Redesigning a minibinder against a glyoxalase

The starting design is a 93-residue minibinder that sits with its beta strands against strands and neighbouring loops of a glyoxalase from Mycobacteriales. Every structure and outcome here comes from computed predictions of the interface, not from measurement.

The target sequence is: MSSVFFADIPETEPIWKNAVGDSALEIRHVGTYVELRFPDAITIDRRSTGARHAVWYSCLGALDHARVVQFDKDALRIVADSGS

The starting binder is: SLNRIRLRLRIKIGEQEVEVSAVGEKTEDGEVNQIDDTRVLVEFTYKLKSGKTAKVFLIVDVEKLEAKISFASDEDGKPIKVDEKVTVKRISN

On one side of the interface, binder Asn33, Ile35, Leu41 and Glu43 meet a patch formed by target Phe5 and Val30 through Tyr33. On the other, binder Arg39, Ile59, Ser70 and Phe71 line the target stretch from Leu60 to Asp64. Binder Phe57 reaches both regions. Each round alters the current lead, meaning the best design so far, and its changes are kept only if the prediction improves.

Round 1 tries Arg39Phe in the binder's fourth strand, where the arginine forms a salt bridge with target Asp64. The variant is predicted to underperform the current lead by a wide margin and is dropped. It cannot be placed on the target with confidence, so there are no new contacts to read. A likely cause is that phenylalanine has no charge to offer the aspartate.

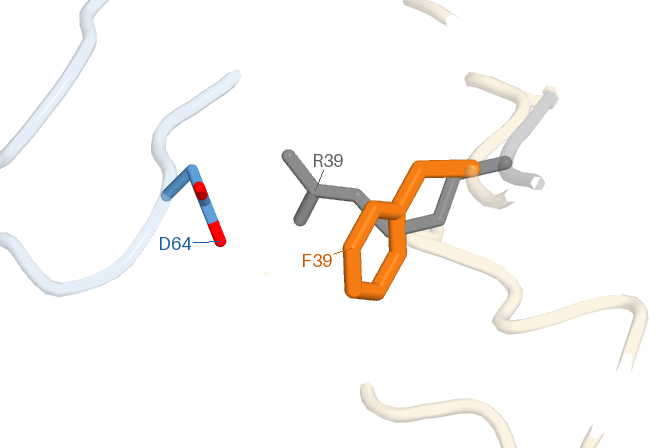
Arg39Phe beside target Asp64, with the old side chain in gray, the new one in orange and the target in blue. Here and below, any dashes link polar atoms that lie close in one sampled model; only those that persist from model to model count as bonds in the text.

Round 2 makes Gly77Ile in a binder loop that only grazes target Tyr57 and Ser58. Grafting it onto the current lead leaves the modelled grip about the same, so glycine stays. The isoleucine does rest against both target residues, which suggests that extra packing here is worth little, or is offset by the loss of glycine's flexibility.

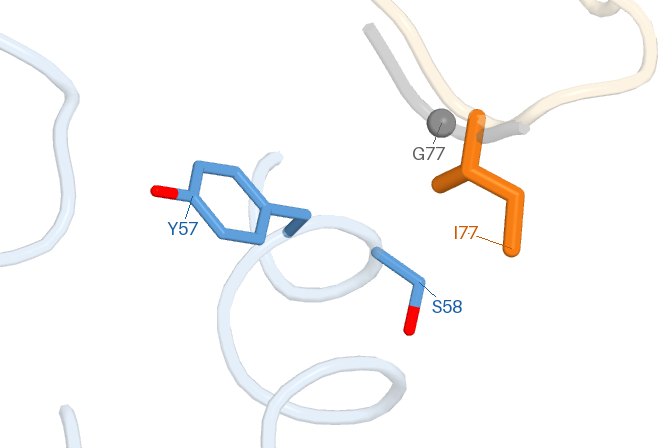
Gly77Ile with target Tyr57 and Ser58.

Round 3 brings Phe71Asn to the binder's sixth strand, where the ring lies against target Leu60 and Gly61. With this change, we see much tighter predicted binding, and the variant becomes the current lead. The asparagine hydrogen bonds to the backbone of target Gly61 and packs against Leu63. Glycine leaves its backbone accessible, so an amide able to bond with it probably suits this spot better than a nonpolar ring.

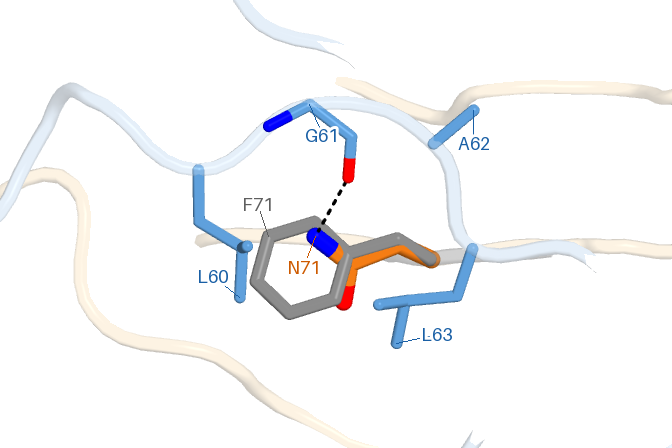
Phe71Asn with target Leu60, Gly61, Ala62 and Leu63.

Round 4 tests Leu41Ala in the fourth strand, where the leucine nestles among target Phe5, Tyr33 and Ala62. Once the change is made, the computed interaction is undermined, and leucine is retained. Alanine only brushes target Tyr33, and binder Phe57 loses its contact with that ring, although binder Ser70 gains one with target Leu63. A methyl group seems too small to fill this hydrophobic space.

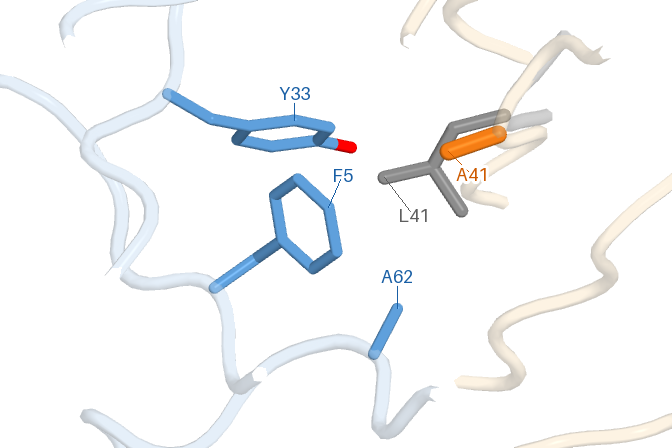
Leu41Ala with target Phe5, Tyr33 and Ala62.

Round 5 combines Gln34Tyr in the third strand with Pro79Phe in a loop. The glutamine hardly reaches target Val30, while the proline rests on target Phe71. This variant is expected to associate less readily than the current lead, and neither change is kept. Tyrosine makes the same faint contact as glutamine, and the new phenylalanine lies against target Leu60 and Val68 instead of Phe71. Losing the proline's fit or rigidity may matter, but the two changes cannot be separated.

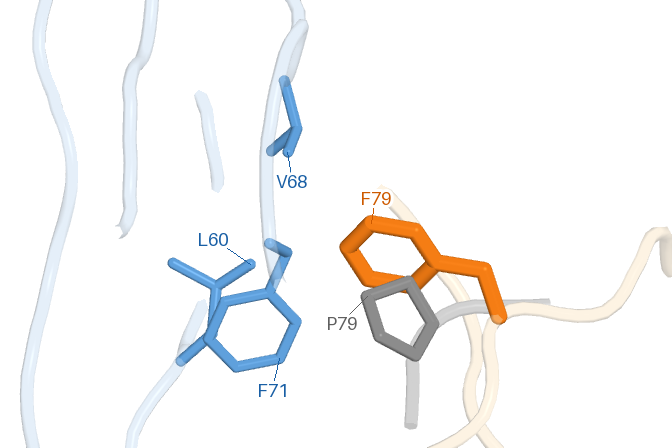
Pro79Phe with target Leu60, Val68 and Phe71.

Round 6 makes Ile35Leu in the third strand, where the isoleucine touches target Phe5 and Val30. The binder is predicted to fall behind the current lead, so isoleucine stays. Leucine keeps the Phe5 contact but not the one with Val30, and binder Asn33 loses a hydrogen bond to target Thr32. Since these side chains are the same size, the position of the branch probably matters.

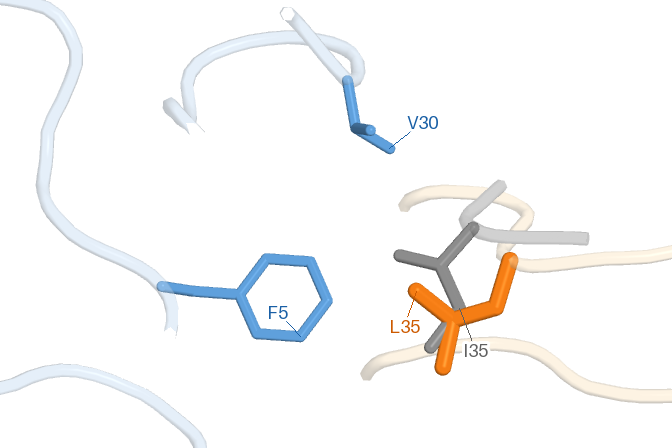
Ile35Leu with target Phe5 and Val30.

Round 7 tries Asn33Ser on the same strand. The asparagine sits against target Gly31 and Tyr33 and hydrogen bonds to both the backbone and side chain of Thr32. Putting serine here improves the modelled grip, and this becomes the current lead, with Phe71Asn carried along. Serine keeps only the packing against target Tyr33, and binder Glu31 stops packing against target Thr32. The contacts do not explain the gain.

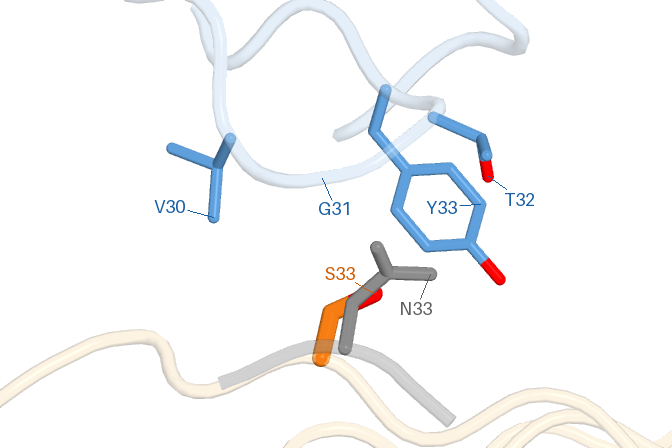
Asn33Ser with target Val30, Gly31, Thr32 and Tyr33.

Round 8 tests Lys68Ser in the sixth strand, where the lysine lies against target Ser84 and hydrogen bonds to its backbone. Introducing the change gives looser predicted binding, and it is set aside. Serine makes no lasting contact with the target, presumably because it is too short to span the gap.

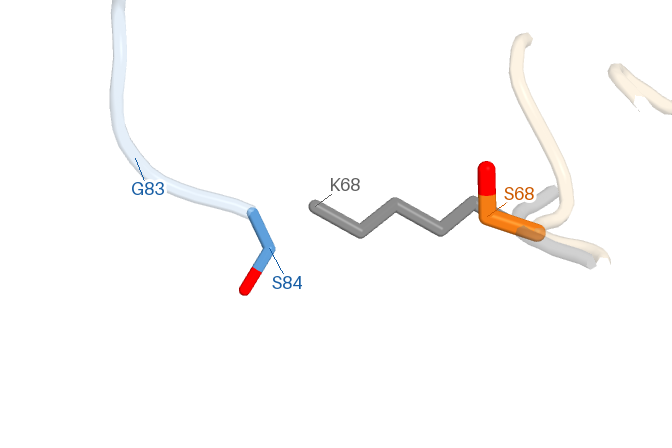
Lys68Ser with target Gly83 and Ser84.

Round 9 makes Thr27Ser at a binder loop position that has no stable contact with the target. With serine in place, the computed interaction is weakened, so threonine remains. Serine has no stable contact either, but binder Lys68 no longer packs against target Ser84. An indirect effect through the loop's shape is possible, though nothing local accounts for the result.

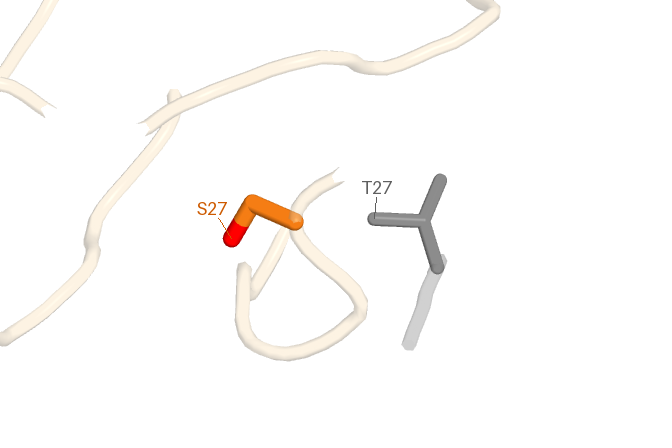
Thr27Ser, with the old binder laid onto the new pose and no target residue near enough to draw.

Round 10 tries Ser70Leu in the sixth strand. The serine touches target Ala62 and hydrogen bonds to the backbone of Leu63. The variant is expected to associate far less readily than the current lead and is dropped. Leucine presses against target Leu63 and Asp64 without that hydrogen bond, and binder Lys68 loses its hold on target Ser84. The larger side chain probably crowds a place where the chains need to lie close.

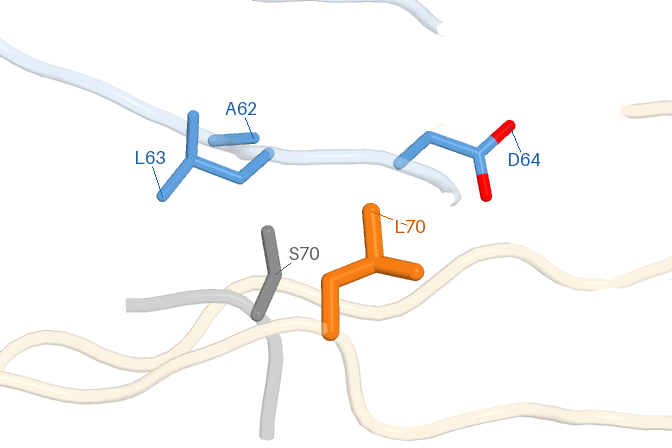
Ser70Leu with target Ala62, Leu63 and Asp64.

Round 11 pairs Asp29Asn, at a loop position with no lasting target contact, with Ser70Ala, replacing the same serine beside target Ala62 and Leu63. The binder is predicted to outperform the current lead, and both changes are carried forward. Asn29 still makes no lasting contact. Ala70 rests on target Ala62, and its backbone hydrogen bonds to that of Leu63. Binder Lys68 also gains a salt bridge with target Asp64, and binder Asn71 settles against target Gly61. A small residue may let the strands pair closely, but neither change is tested alone, so the credit belongs to the pair.

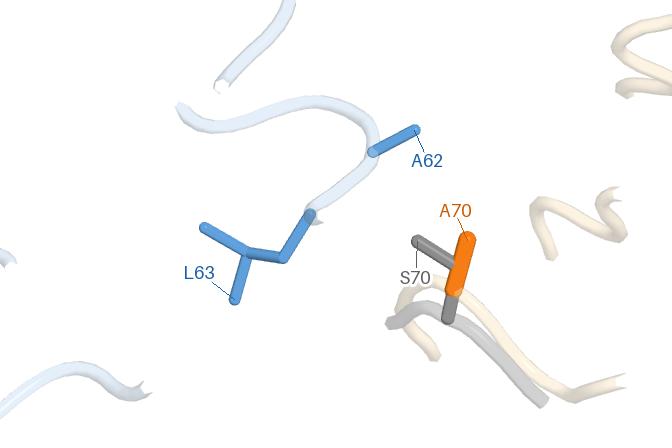
Ser70Ala with target Ala62 and Leu63.

Round 12 tests Gln34Ile, at the third-strand glutamine that grazes target Val30. Grafting it onto the current lead loosens the modelled grip, and glutamine stays. Isoleucine also just grazes Val30. Binder Ser33 loses contact with target Tyr33, as does binder Leu41 with target Ala62, while binder Pro79 gains contact with target Phe71. The change may disturb how neighbouring residues sit.

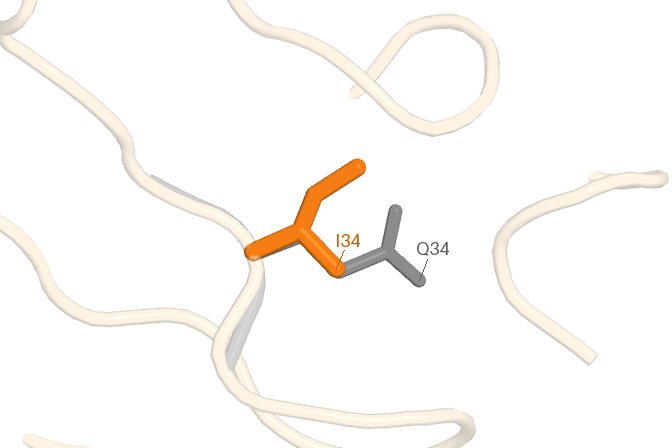
Gln34Ile, with no target residue near enough to draw.

Round 13 combines Arg39Asn with Phe57Asp. The arginine pairs with target Asp64, and the phenylalanine, in the fifth strand, covers target Tyr33, Gly61 and Ala62. With both introduced, we see much looser predicted binding, and neither is kept. The binder adopts a different pose, in which Asn39 has no stable contact and Asp57 touches and hydrogen bonds to target Tyr33. Losing the salt bridge and placing a charge on a largely nonpolar patch could each contribute.

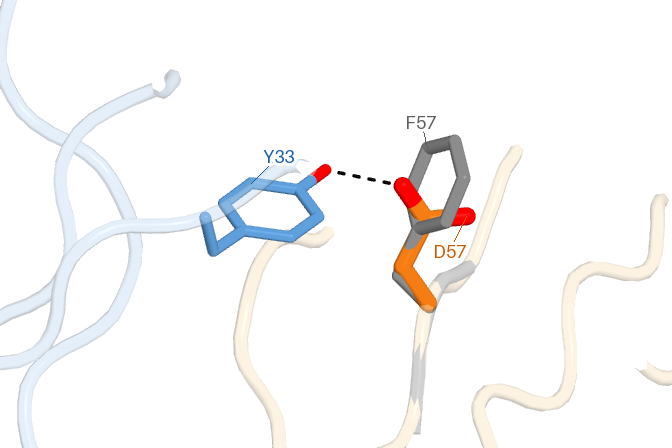
Phe57Asp with target Tyr33, the old binder laid onto the new pose.

Round 14 makes Glu31Leu and Phe57Trp. The glutamate, in the third strand, touches target Tyr33 and hydrogen bonds to Thr32, while the phenylalanine lies across target Tyr33, Gly61 and Ala62. Once both are made, the computed interaction is roughly preserved, and the current lead stands. Tryptophan keeps the old ring's contacts and adds a hydrogen bond to target Tyr33, while leucine only brushes Thr32. Binder Ser33 loses target Tyr33, and binder Pro79 picks up target Phe71. Gains and losses may cancel, or both changes may be nearly neutral.

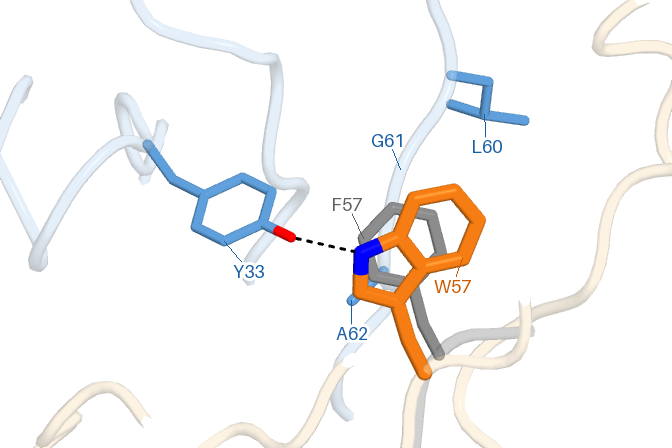
Phe57Trp with target Tyr33, Leu60, Gly61 and Ala62.

Round 15 tries Ile59Val in the fifth strand, where the isoleucine leans on target Asp64. The variant is expected to associate far less readily than the current lead, so isoleucine is retained. Valine makes no lasting target contact, and the salt bridge from binder Lys68 to target Asp64 disappears, although binder Pro79 gains contact with target Phe71. Isoleucine's extra carbon may help hold the aspartate where its charged partners can reach it.

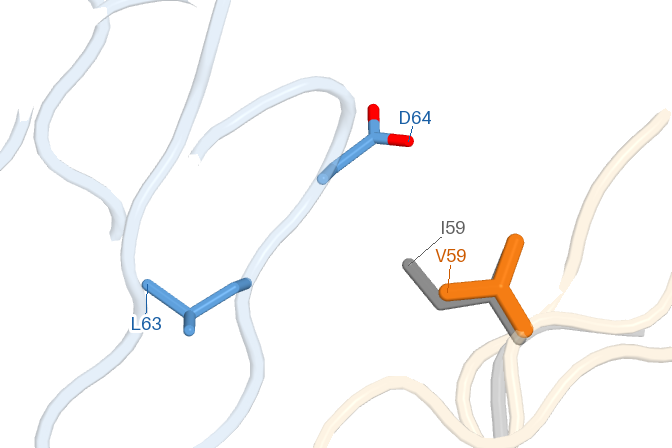
Ile59Val with target Leu63 and Asp64.

Round 16 pairs Glu43Leu with Lys68Trp. The glutamate, in the fourth strand, hydrogen bonds to target Tyr33, and the lysine engages target Asp64 and Ser84. The binder is predicted to underperform the current lead, and both changes are dropped. Leucine merely skims Tyr33, and tryptophan does the same at Asp64. Binder Ser33 also loses target Tyr33, and binder Arg39 ends up near the like charge of target Arg37. Trading matched polar contacts for weak nonpolar ones is the likely cost, though each change's share is unknown.

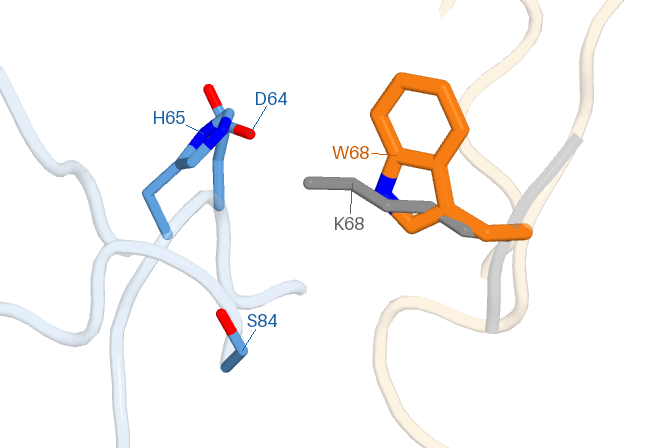
Lys68Trp with target Asp64, His65 and Ser84.

The best design overall is the one from round 11, carrying Asp29Asn, Asn33Ser, Ser70Ala and Phe71Asn. It is predicted to be far better than the start, and its interface is modelled with confidence.

Its sequence is: SLNRIRLRLRIKIGEQEVEVSAVGEKTENGEVSQIDDTRVLVEFTYKLKSGKTAKVFLIVDVEKLEAKIANASDEDGKPIKVDEKVTVKRISN

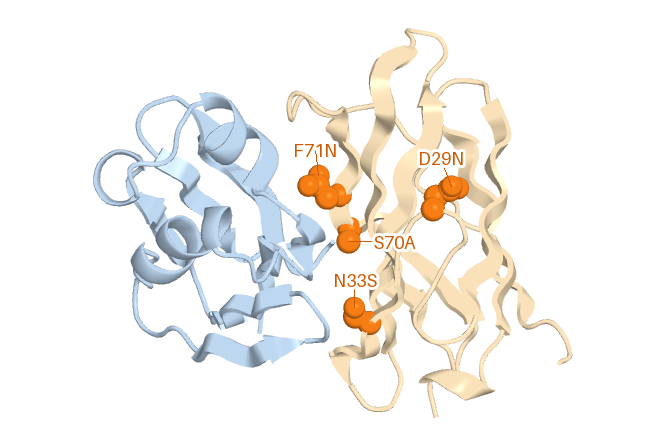
The whole final complex, with the target in pale blue, the binder in pale orange and side chains that differ from the start as orange spheres.

The predictions favor a binder that surrounds target Asp64 with positive charge and close packing, supplied here by Arg39, Lys68 and Ile59. Along target Leu60 to Leu63, they favor bonding to the backbone, with asparagine at binder position 71 and a small residue at 70. Over target Phe5, Tyr33 and Ala62, they favor well-fitted hydrophobic side chains: binder Ile35, Leu41 and an aromatic ring at 57. Around that patch, serine is preferred to asparagine at binder position 33, and binder Glu31 and Glu43 provide hydrogen bonds to target Thr32 and Tyr33, though neither glutamate is tested alone.

The predictions argue against removing the binder's charges at 39 or 68, shortening 41 or 59, moving the branch at 35, or adding bulk at 70. They also favor leaving binder Thr27 and Gln34 in place despite their slight or absent contacts, and show no benefit from the variants with larger hydrophobic residues at loop positions 77 and 79.